Recognition of ribosomal protein uS8 by a minibinder

The target is small ribosomal subunit protein uS8 from bacteria.

Target sequence: MANTNDPISDFLTRIRNAQIAHHSKVVMPGSKMRLGMAQILQRAGYVATAEFRNEGPQGVVELELRYDDADEPMITSLTRVSRPSRRVYVGVSEIPDVLNGLGIAILSTSKGLLTDKEARAAKVGGEVLCEIY

Starting binder sequence: SDERIEKMGEKHEKAAKKILKEALKEEGLSSPADLKFGKEVLRHPLGEFEDYIDENYEELEKMSDEELEKVLEEQIELSRKEIKRALEMYKKAQ

Predicted starting complex, target first:
Amino acid sequence: MANTNDPISDFLTRIRNAQIAHHSKVVMPGSKMRLGMAQILQRAGYVATAEFRNEGPQGVVELELRYDDADEPMITSLTRVSRPSRRVYVGVSEIPDVLNGLGIAILSTSKGLLTDKEARAAKVGGEVLCEIY
Amino acid sequence: SDERIEKMGEKHEKAAKKILKEALKEEGLSSPADLKFGKEVLRHPLGEFEDYIDENYEELEKMSDEELEKVLEEQIELSRKEIKRALEMYKKAQ
Repeated sequence: MANTNDPISDFLTRIRNAQIAHHSKVVMPGSKMRLGMAQILQRAGYVATAEFRNEGPQGVVELELRYDDADEPMITSLTRVSRPSRRVYVGVSEIPDVLNGLGIAILSTSKGLLTDKEARAAKVGGEVLCEIY
Repeated sequence: SDERIEKMGEKHEKAAKKILKEALKEEGLSSPADLKFGKEVLRHPLGEFEDYIDENYEELEKMSDEELEKVLEEQIELSRKEIKRALEMYKKAQ
């Protein structure tokens, strides 16, 4: 079954495609979820900026992509974990450690969207949305 | 379901596994810990390809066999870059 209404997958795919095309920015339709995920990418150092702009019917989220000194994307991989067809929830002790700590997971928790490190510090579990490195 | 698209998934998985095996050998990574890390790495390009298929299924159904093969080759090369970079990060962190 095609997952045409999966905003998480759409978010990750738009970023992946923009990096392949070597664009400096990614613009997508706005939402609280997309902005929250973009802001996590910013504070984790994967993107330079994450902004919401009140443009068009639902606004837009804009990310400024980062490339390293060798002009390679800062983000190597974006992988969806929890899917509409198969949700993945974890308790605090089950929060994933992405590639021996080289990456992050983004969780939807009772305290909002958090990275794996932030969720452990807050002692909350949640739905594991995606993994990034 | 389109059999050609299912076959693409099988081809991509086979290629990604081969790429990982070759990259581990090229980097001299053979310990049980190295192989475990490689197995964890492999999850990511496979998942990304599944996401790509899910997001683009209708467009892929409309493609010719030649167009599908070009897409597959492009996706395999993206997976190669991802796997090699993950192993570079791993070696650097050791």

All structures and binding effects described here come from computation, and none has been measured.

The first design makes the substitutions Glu55Asp/Glu82Gln. Glu55, in binder helix 2, hydrogen-bonds to the target's Ser9 and lies near its like-charged Asp10. Glu82, in helix 3, rests against target Thr76 and hydrogen-bonds to Ser77. Predicted affinity rises, and this design becomes the baseline. Asp55 bonds to target Ser9 and Thr13, while Gln82 bonds to the Thr76 backbone and, through its own backbone, to Tyr133. A salt bridge from binder Lys81 to target Glu72 disappears. Less repulsion from Asp10 may contribute, but neither substitution is tested alone.

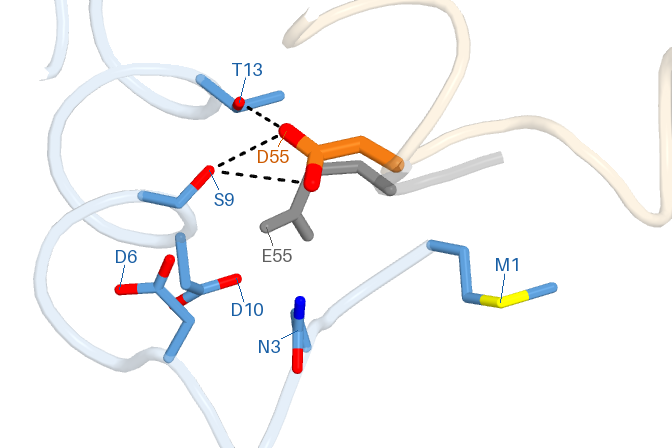
Glu55Asp, with the old side chain in gray, the new one in orange, and target residues including Ser9, Asp10 and Thr13 in blue. Each close-up shows one of several predicted models, with close polar atoms joined by dashes; the text goes by what most predictions agree on, which may be fewer bonds.

Asp54Thr/Arg85Leu replaces two charged residues. Binder Asp54 pairs with target Arg83, and binder Arg85 pairs with target Asp68 while lying against Thr76. The result is a large predicted loss. The binder can no longer be placed reliably, so its new contacts are unknown. Removing a salt bridge from each of the two contacting helices is a plausible cause.

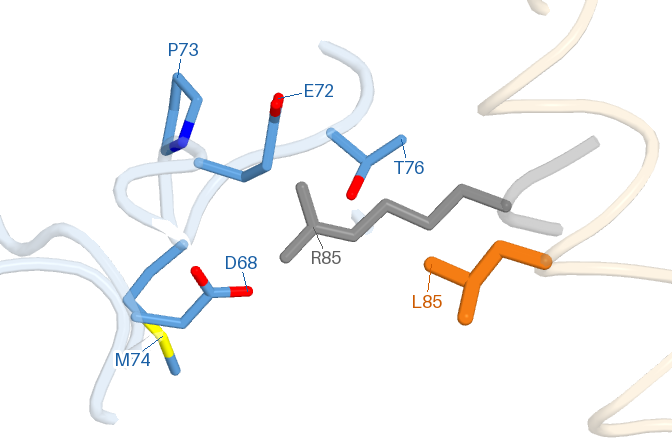
Arg85Leu beside target Asp68, Glu72 and Thr76.

Leu78Tyr/Ile83Leu alters helix 3, where Leu78 grazes target Ile20 and Ile83 grazes target Tyr133. The modelled interface deteriorates, and the baseline stands. Tyr78 lies against target Arg16 and Ile20, and binder Val41 now meets Tyr133, but Leu83 has no lasting partner. The added packing apparently fails to offset a cost elsewhere.

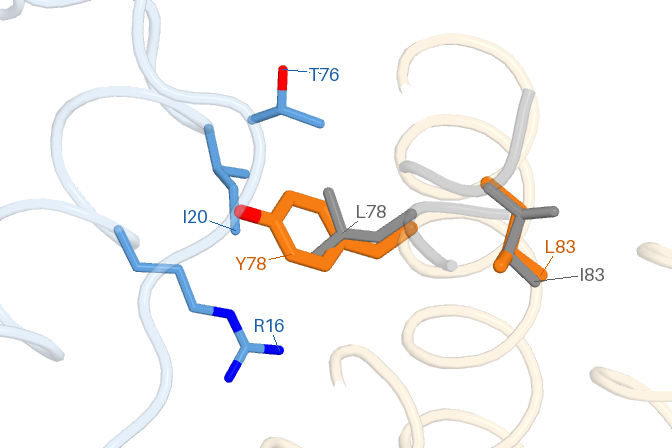
Leu78Tyr/Ile83Leu with target Arg16, Ile20 and Thr76.

Asp51Asn/Asp55Asn turns two acids of helix 2 into amides. Asp51 hydrogen-bonds to the backbone of target Arg80 and forms a salt bridge with Arg83, while Asp55 bonds to target Ser9 and Thr13. The pair is predicted to be tolerated, with no clear change, and is not carried forward. Asn51 holds both partners through hydrogen bonds, whereas Asn55 only brushes Ser9. Either both substitutions matter little or their effects cancel.

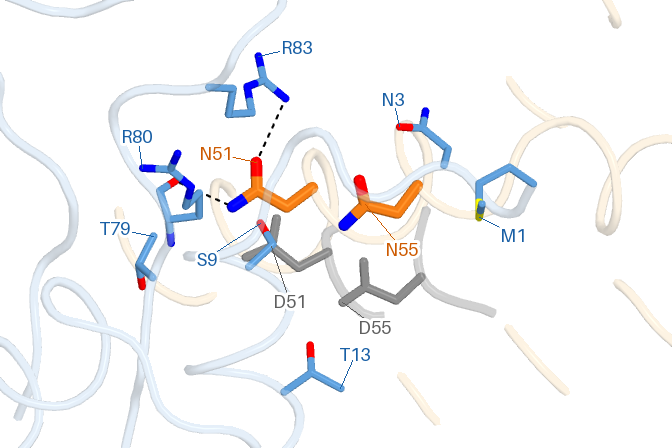
Asp51Asn/Asp55Asn among target Ser9, Thr13, Arg80 and Arg83.

Ile83Leu is next made alone, changing the branching of a side chain at the edge of target Tyr133. Predicted affinity falls. Leu83 makes no persistent target contact, and binder His44 trades its hydrogen bond to target Thr79 for one to Glu131, against which it no longer packs. The effect may be indirect, passed on through the binder's own packing. This substitution could also account for the predicted loss with Leu78Tyr/Ile83Leu.

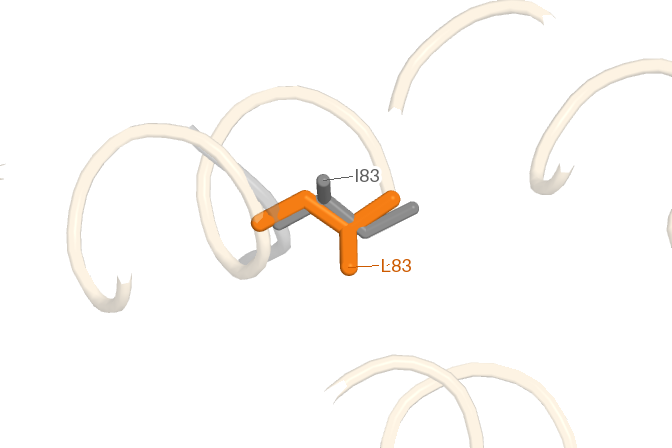
Ile83Leu, with no target residue near enough to be shown.

Arg43Met/Gln82Leu puts hydrophobic side chains at two polar sites. Binder Arg43 forms a salt bridge with target Glu131, and binder Gln82 bonds to the Thr76 backbone. The combination is predicted to be severely damaging, and no dependable model of the complex emerges. Neither new side chain can supply those polar interactions, though the share of each in the loss is unknown.

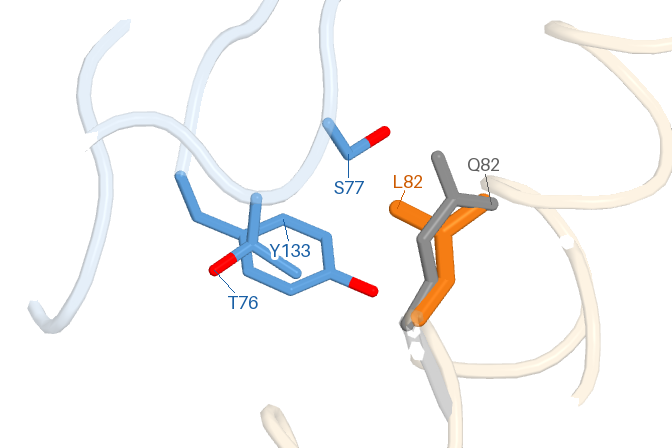
Gln82Leu near target Thr76, Ser77 and Tyr133.

His44Glu/Arg85Pro also changes both helices. His44 hydrogen-bonds to target Thr79 and sits against Glu131 and Tyr133, while Arg85 engages target Asp68 and Thr76. Predicted affinity falls sharply, leaving the binding geometry uncertain. Either substitution could be responsible, since glutamate would bring a negative charge close to Glu131, and proline would remove a salt bridge and probably distort helix 3.

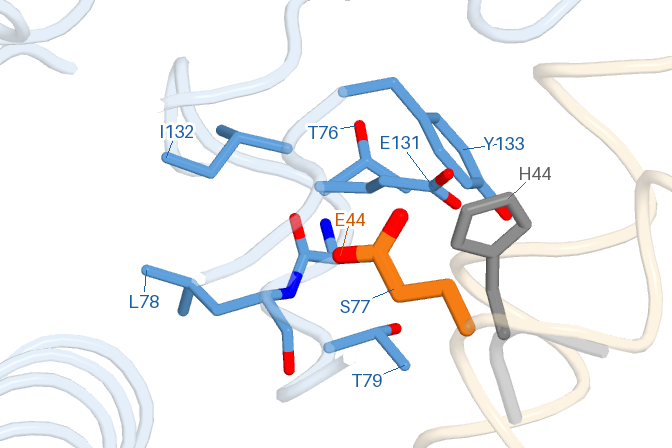
His44Glu, overlaid on the baseline's bound position, with target Thr79, Glu131 and Tyr133.

Gln82Ser shortens the binder side chain that lies on target Thr76 and bonds to its backbone. Predicted affinity is essentially unchanged, and the baseline keeps glutamine. Ser82 gives up Thr76 but retains the backbone hydrogen bond to target Tyr133 and also bonds to it through the side chain. Binder Glu40 comes to rest on target Leu99. A small polar residue seems able to compensate with different contacts.

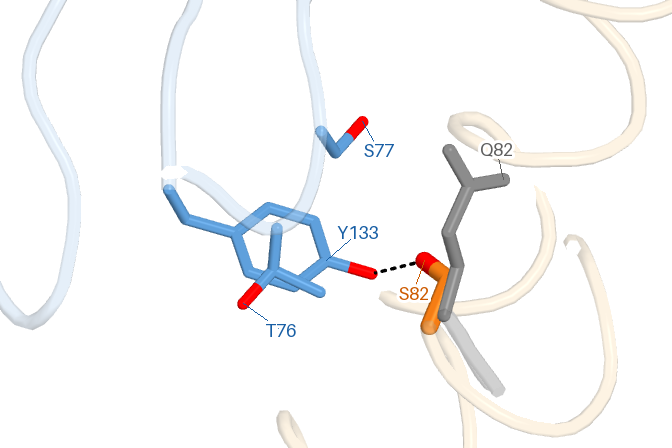
Gln82Ser with target Thr76, Ser77 and Tyr133.

Tyr52Gln/Arg85Gln replaces a helix 2 tyrosine that has no regular target contact, along with the arginine that pairs with target Asp68. The design is predicted to destabilize the complex. Gln52 likewise finds no partner, and Gln85 still lies on target Thr76 but lacks the salt bridge. The missing charge is a reasonable explanation, although Tyr52 may matter within the binder.

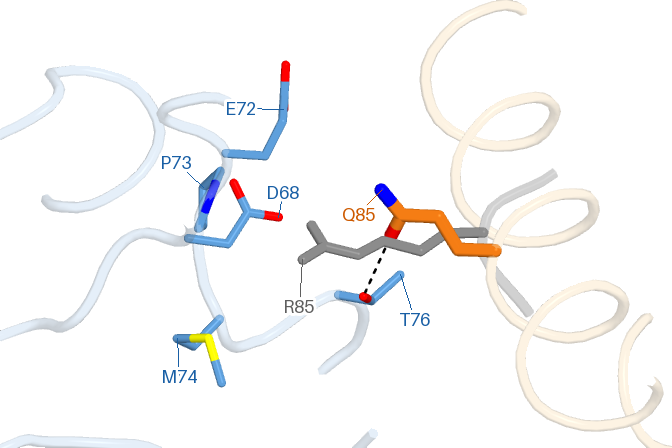
Arg85Gln beside target Asp68 and Thr76.

Glu58Ile/Ala86Leu changes a helix 2 glutamate with no consistent target partner and a helix 3 alanine that sits against target Tyr133. A large predicted loss follows, and the binder's placement is unresolved. Leucine may be too big for the space beside the aromatic ring, but an effect of Ile58 cannot be excluded.

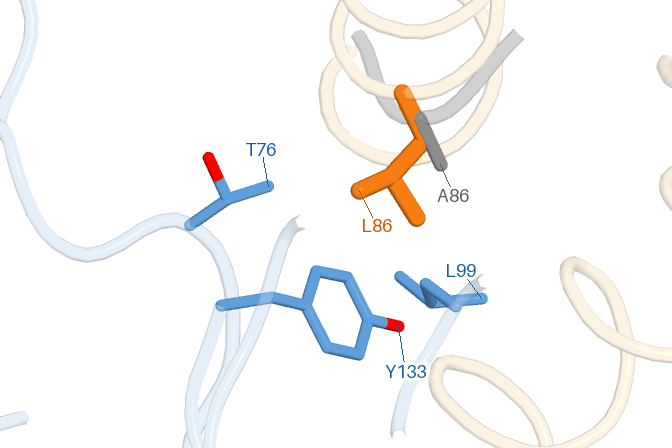
Ala86Leu with target Thr76, Leu99 and Tyr133.

Arg85Tyr alters only the binder residue that spans target Asp68 and Thr76. It is predicted to destabilize the complex greatly, and no trustworthy contacts can be read from the model. Here the effect belongs to position 85 alone. A rigid, uncharged ring is probably a poor replacement for a flexible cation near the target's Asp68 and Glu72.

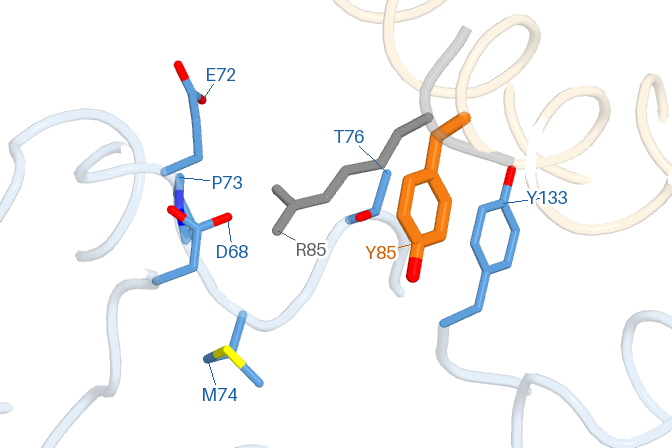
Arg85Tyr near target Asp68, Glu72, Thr76 and Tyr133.

Arg85Leu/Met89Phe replaces the same arginine together with Met89, which lies one helical turn away and touches target Leu102. Predicted affinity again drops steeply, with no well-defined bound arrangement. Both designs containing Leu85 fare alike, which casts suspicion on that residue and leaves the effect of Phe89 open.

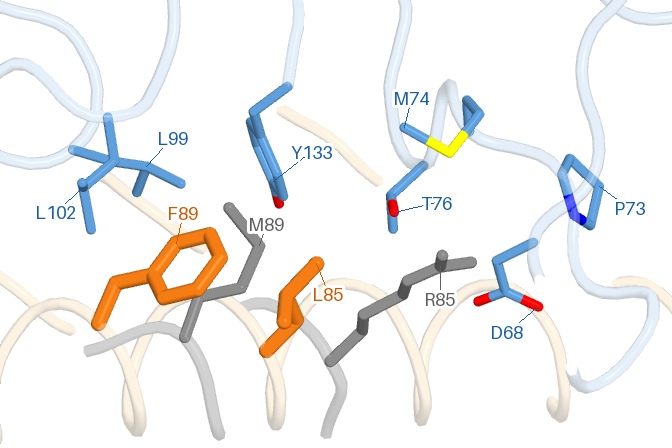
Arg85Leu/Met89Phe with target Asp68, Thr76, Leu102 and Tyr133.

Gly47Glu/Ala86Val enlarges two small binder residues. Gly47 lightly touches target Thr79 and Arg83, and Ala86 meets target Tyr133. The modelled interface deteriorates. Glu47 rests on Thr79 and Val86 on Tyr133, but binder His44 shifts its hydrogen bond from target Thr79 to Glu131, and binder Glu50 loses its salt bridge to target Arg83. Extra bulk at either site may displace neighboring interactions.

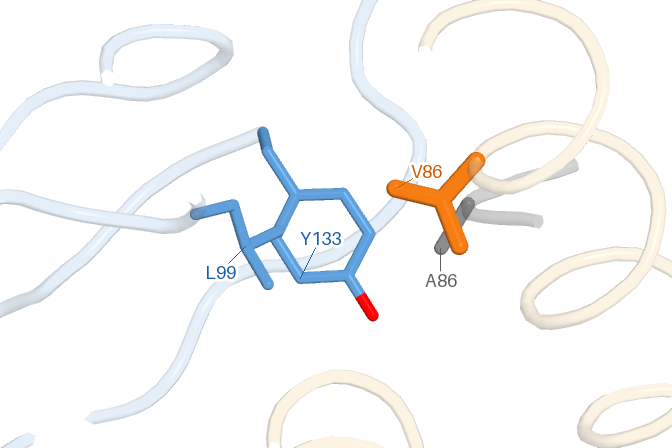
Ala86Val beside target Leu99 and Tyr133.

Glu48Asp/Tyr90Ala trims two side chains. Binder Glu48 forms a salt bridge with target Arg16 and hydrogen-bonds to Ser77 and the Leu78 backbone, while binder Tyr90 skims target Asn100 and Leu102. The pair is predicted to be highly damaging, and the model settles on no reliable complex. Aspartate may hold its charge in an unsuitable place, or the tyrosine may support the binder's fold.

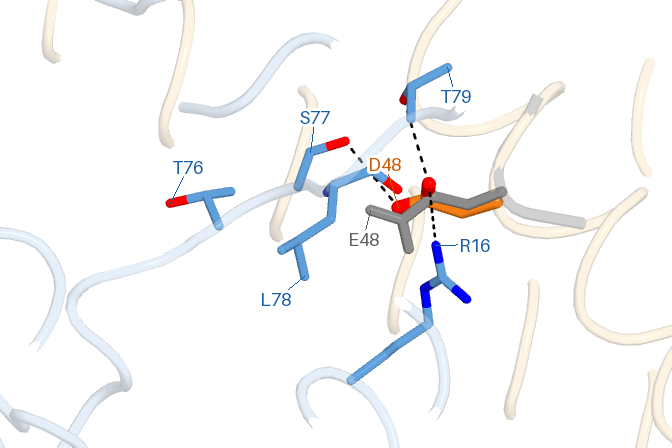
Glu48Asp with target Arg16, Ser77 and Leu78.

Asp51Asn is now made alone on the baseline, which still carries only Glu55Asp/Glu82Gln. Asp51 bonds to the backbone of target Arg80 and pairs with Arg83. The result is a large predicted gain, and this design becomes the baseline. Asn51 hydrogen-bonds to both partners, and binder Asp55 takes up a salt bridge with Arg83. Among other shifts, binder Glu40 settles on target Leu99 and escapes the like charge of Glu131. An amide at 51 may let Asp55 engage the arginine instead, which would explain why neutralizing both acids gives no predicted gain.

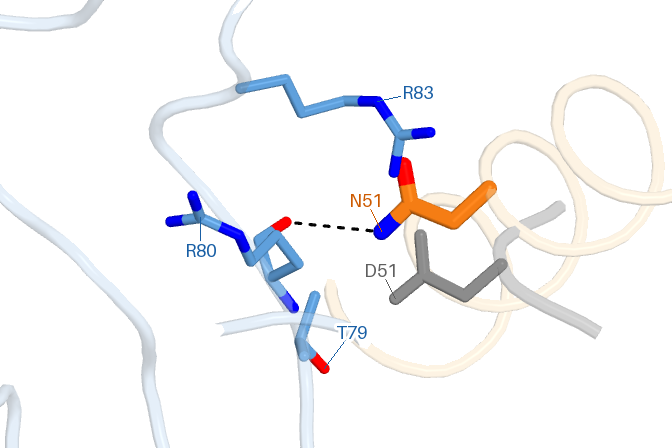
Asp51Asn with target Thr79, Arg80 and Arg83.

Asn51Asp/Gln82Val restores the acid where Asn51 bonds to target Arg80 and Arg83, and replaces the glutamine that contacts target Thr76, Ser77 and Tyr133. Predicted affinity falls a long way, so neither substitution is kept. Asp51 forms salt bridges with target Arg16, Arg80 and Arg83, but binder Asp55 loses its own to Arg83. Val82 touches Thr76 and Tyr133 without hydrogen bonding. Undoing Asp51Asn probably explains at least part of the loss, and the added salt bridges do not rescue the design.

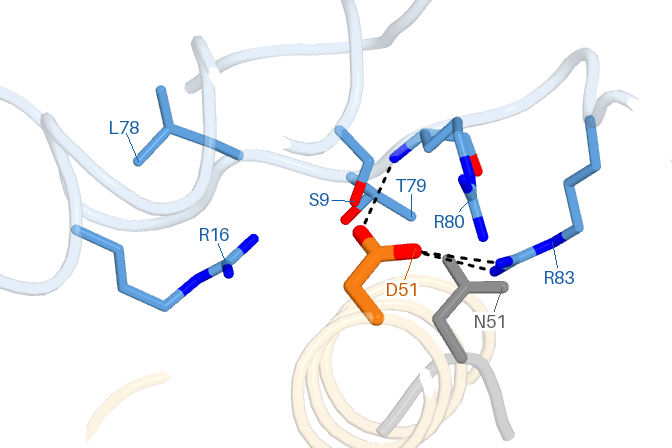
Asn51Asp among target Arg16, Arg80 and Arg83.

Glu48Gly/Arg85Lys removes one side chain and exchanges one cation for another. In the current baseline, Glu48 hydrogen-bonds to target Ser77, Thr79 and the Leu78 backbone, and Arg85 simply lies against target Thr76. The pair is predicted to be advantageous and is carried forward. Gly48 only grazes Thr79, Lys85 keeps the Thr76 contact, and binder Asn51 and Asp55 lose their links to target Arg83. These contacts do not explain the gain, and neither substitution can be credited separately.

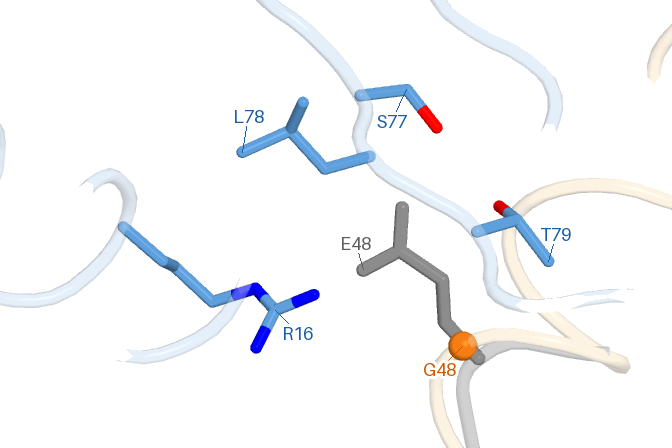
Glu48Gly with target Arg16, Ser77, Leu78 and Thr79.

This design, Glu48Gly/Asp51Asn/Glu55Asp/Glu82Gln/Arg85Lys, is the best of the series and shows a large predicted gain over the start.

Final binder sequence: SDERIEKMGEKHEKAAKKILKEALKEEGLSSPADLKFGKEVLRHPLGGFENYIDDNYEELEKMSDEELEKVLEEQIELSRKQIKKALEMYKKAQ

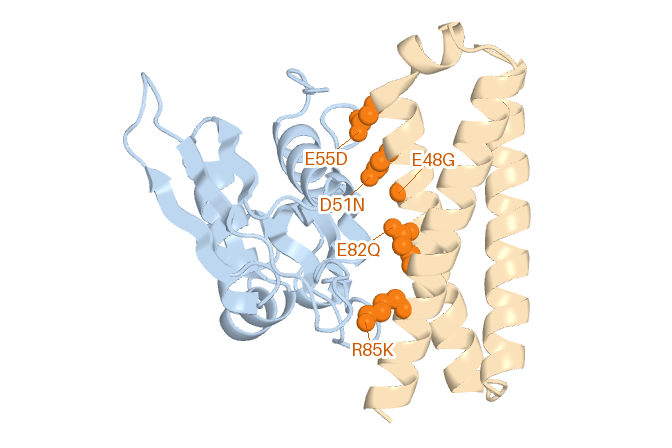
The final complex, with the target in pale blue, the binder in pale orange, and side chains that differ from the start as orange spheres.

The predictions favor a binder that combines hydrophobic packing with carefully placed polar groups. Binder Phe37, Glu40, Val41 and Met89 cover the target loop bearing Leu99 and Leu102, while binder His44 and Ala86 lie against target Tyr133. Along helix 2, Arg43 pairs with target Glu131, Asp54 with target Arg80 and Arg83, and Asp55 with target Arg80 and Ser9. The clearest preference is for a neutral amide at binder position 51, bonded to the Arg80 backbone, with an acid retained at 55. Even this arginine-rich surface does not reward an acid at every opposing position. Position 48 can do without a side chain, at least alongside Lys85.

On helix 3, the predictions favor a polar hydrogen-bonding residue, glutamine or serine, at 82, isoleucine over leucine at 83, a flexible cation at 85 and a small residue at 86. Tyrosine at 85 and leucine at 83 are each predicted to be damaging alone. On the weaker evidence of paired substitutions, the predictions also argue against hydrophobic residues at 82, other uncharged residues at 85, added bulk at 47 or 86, an acid at 44, and loss of the charges at 43 and 54.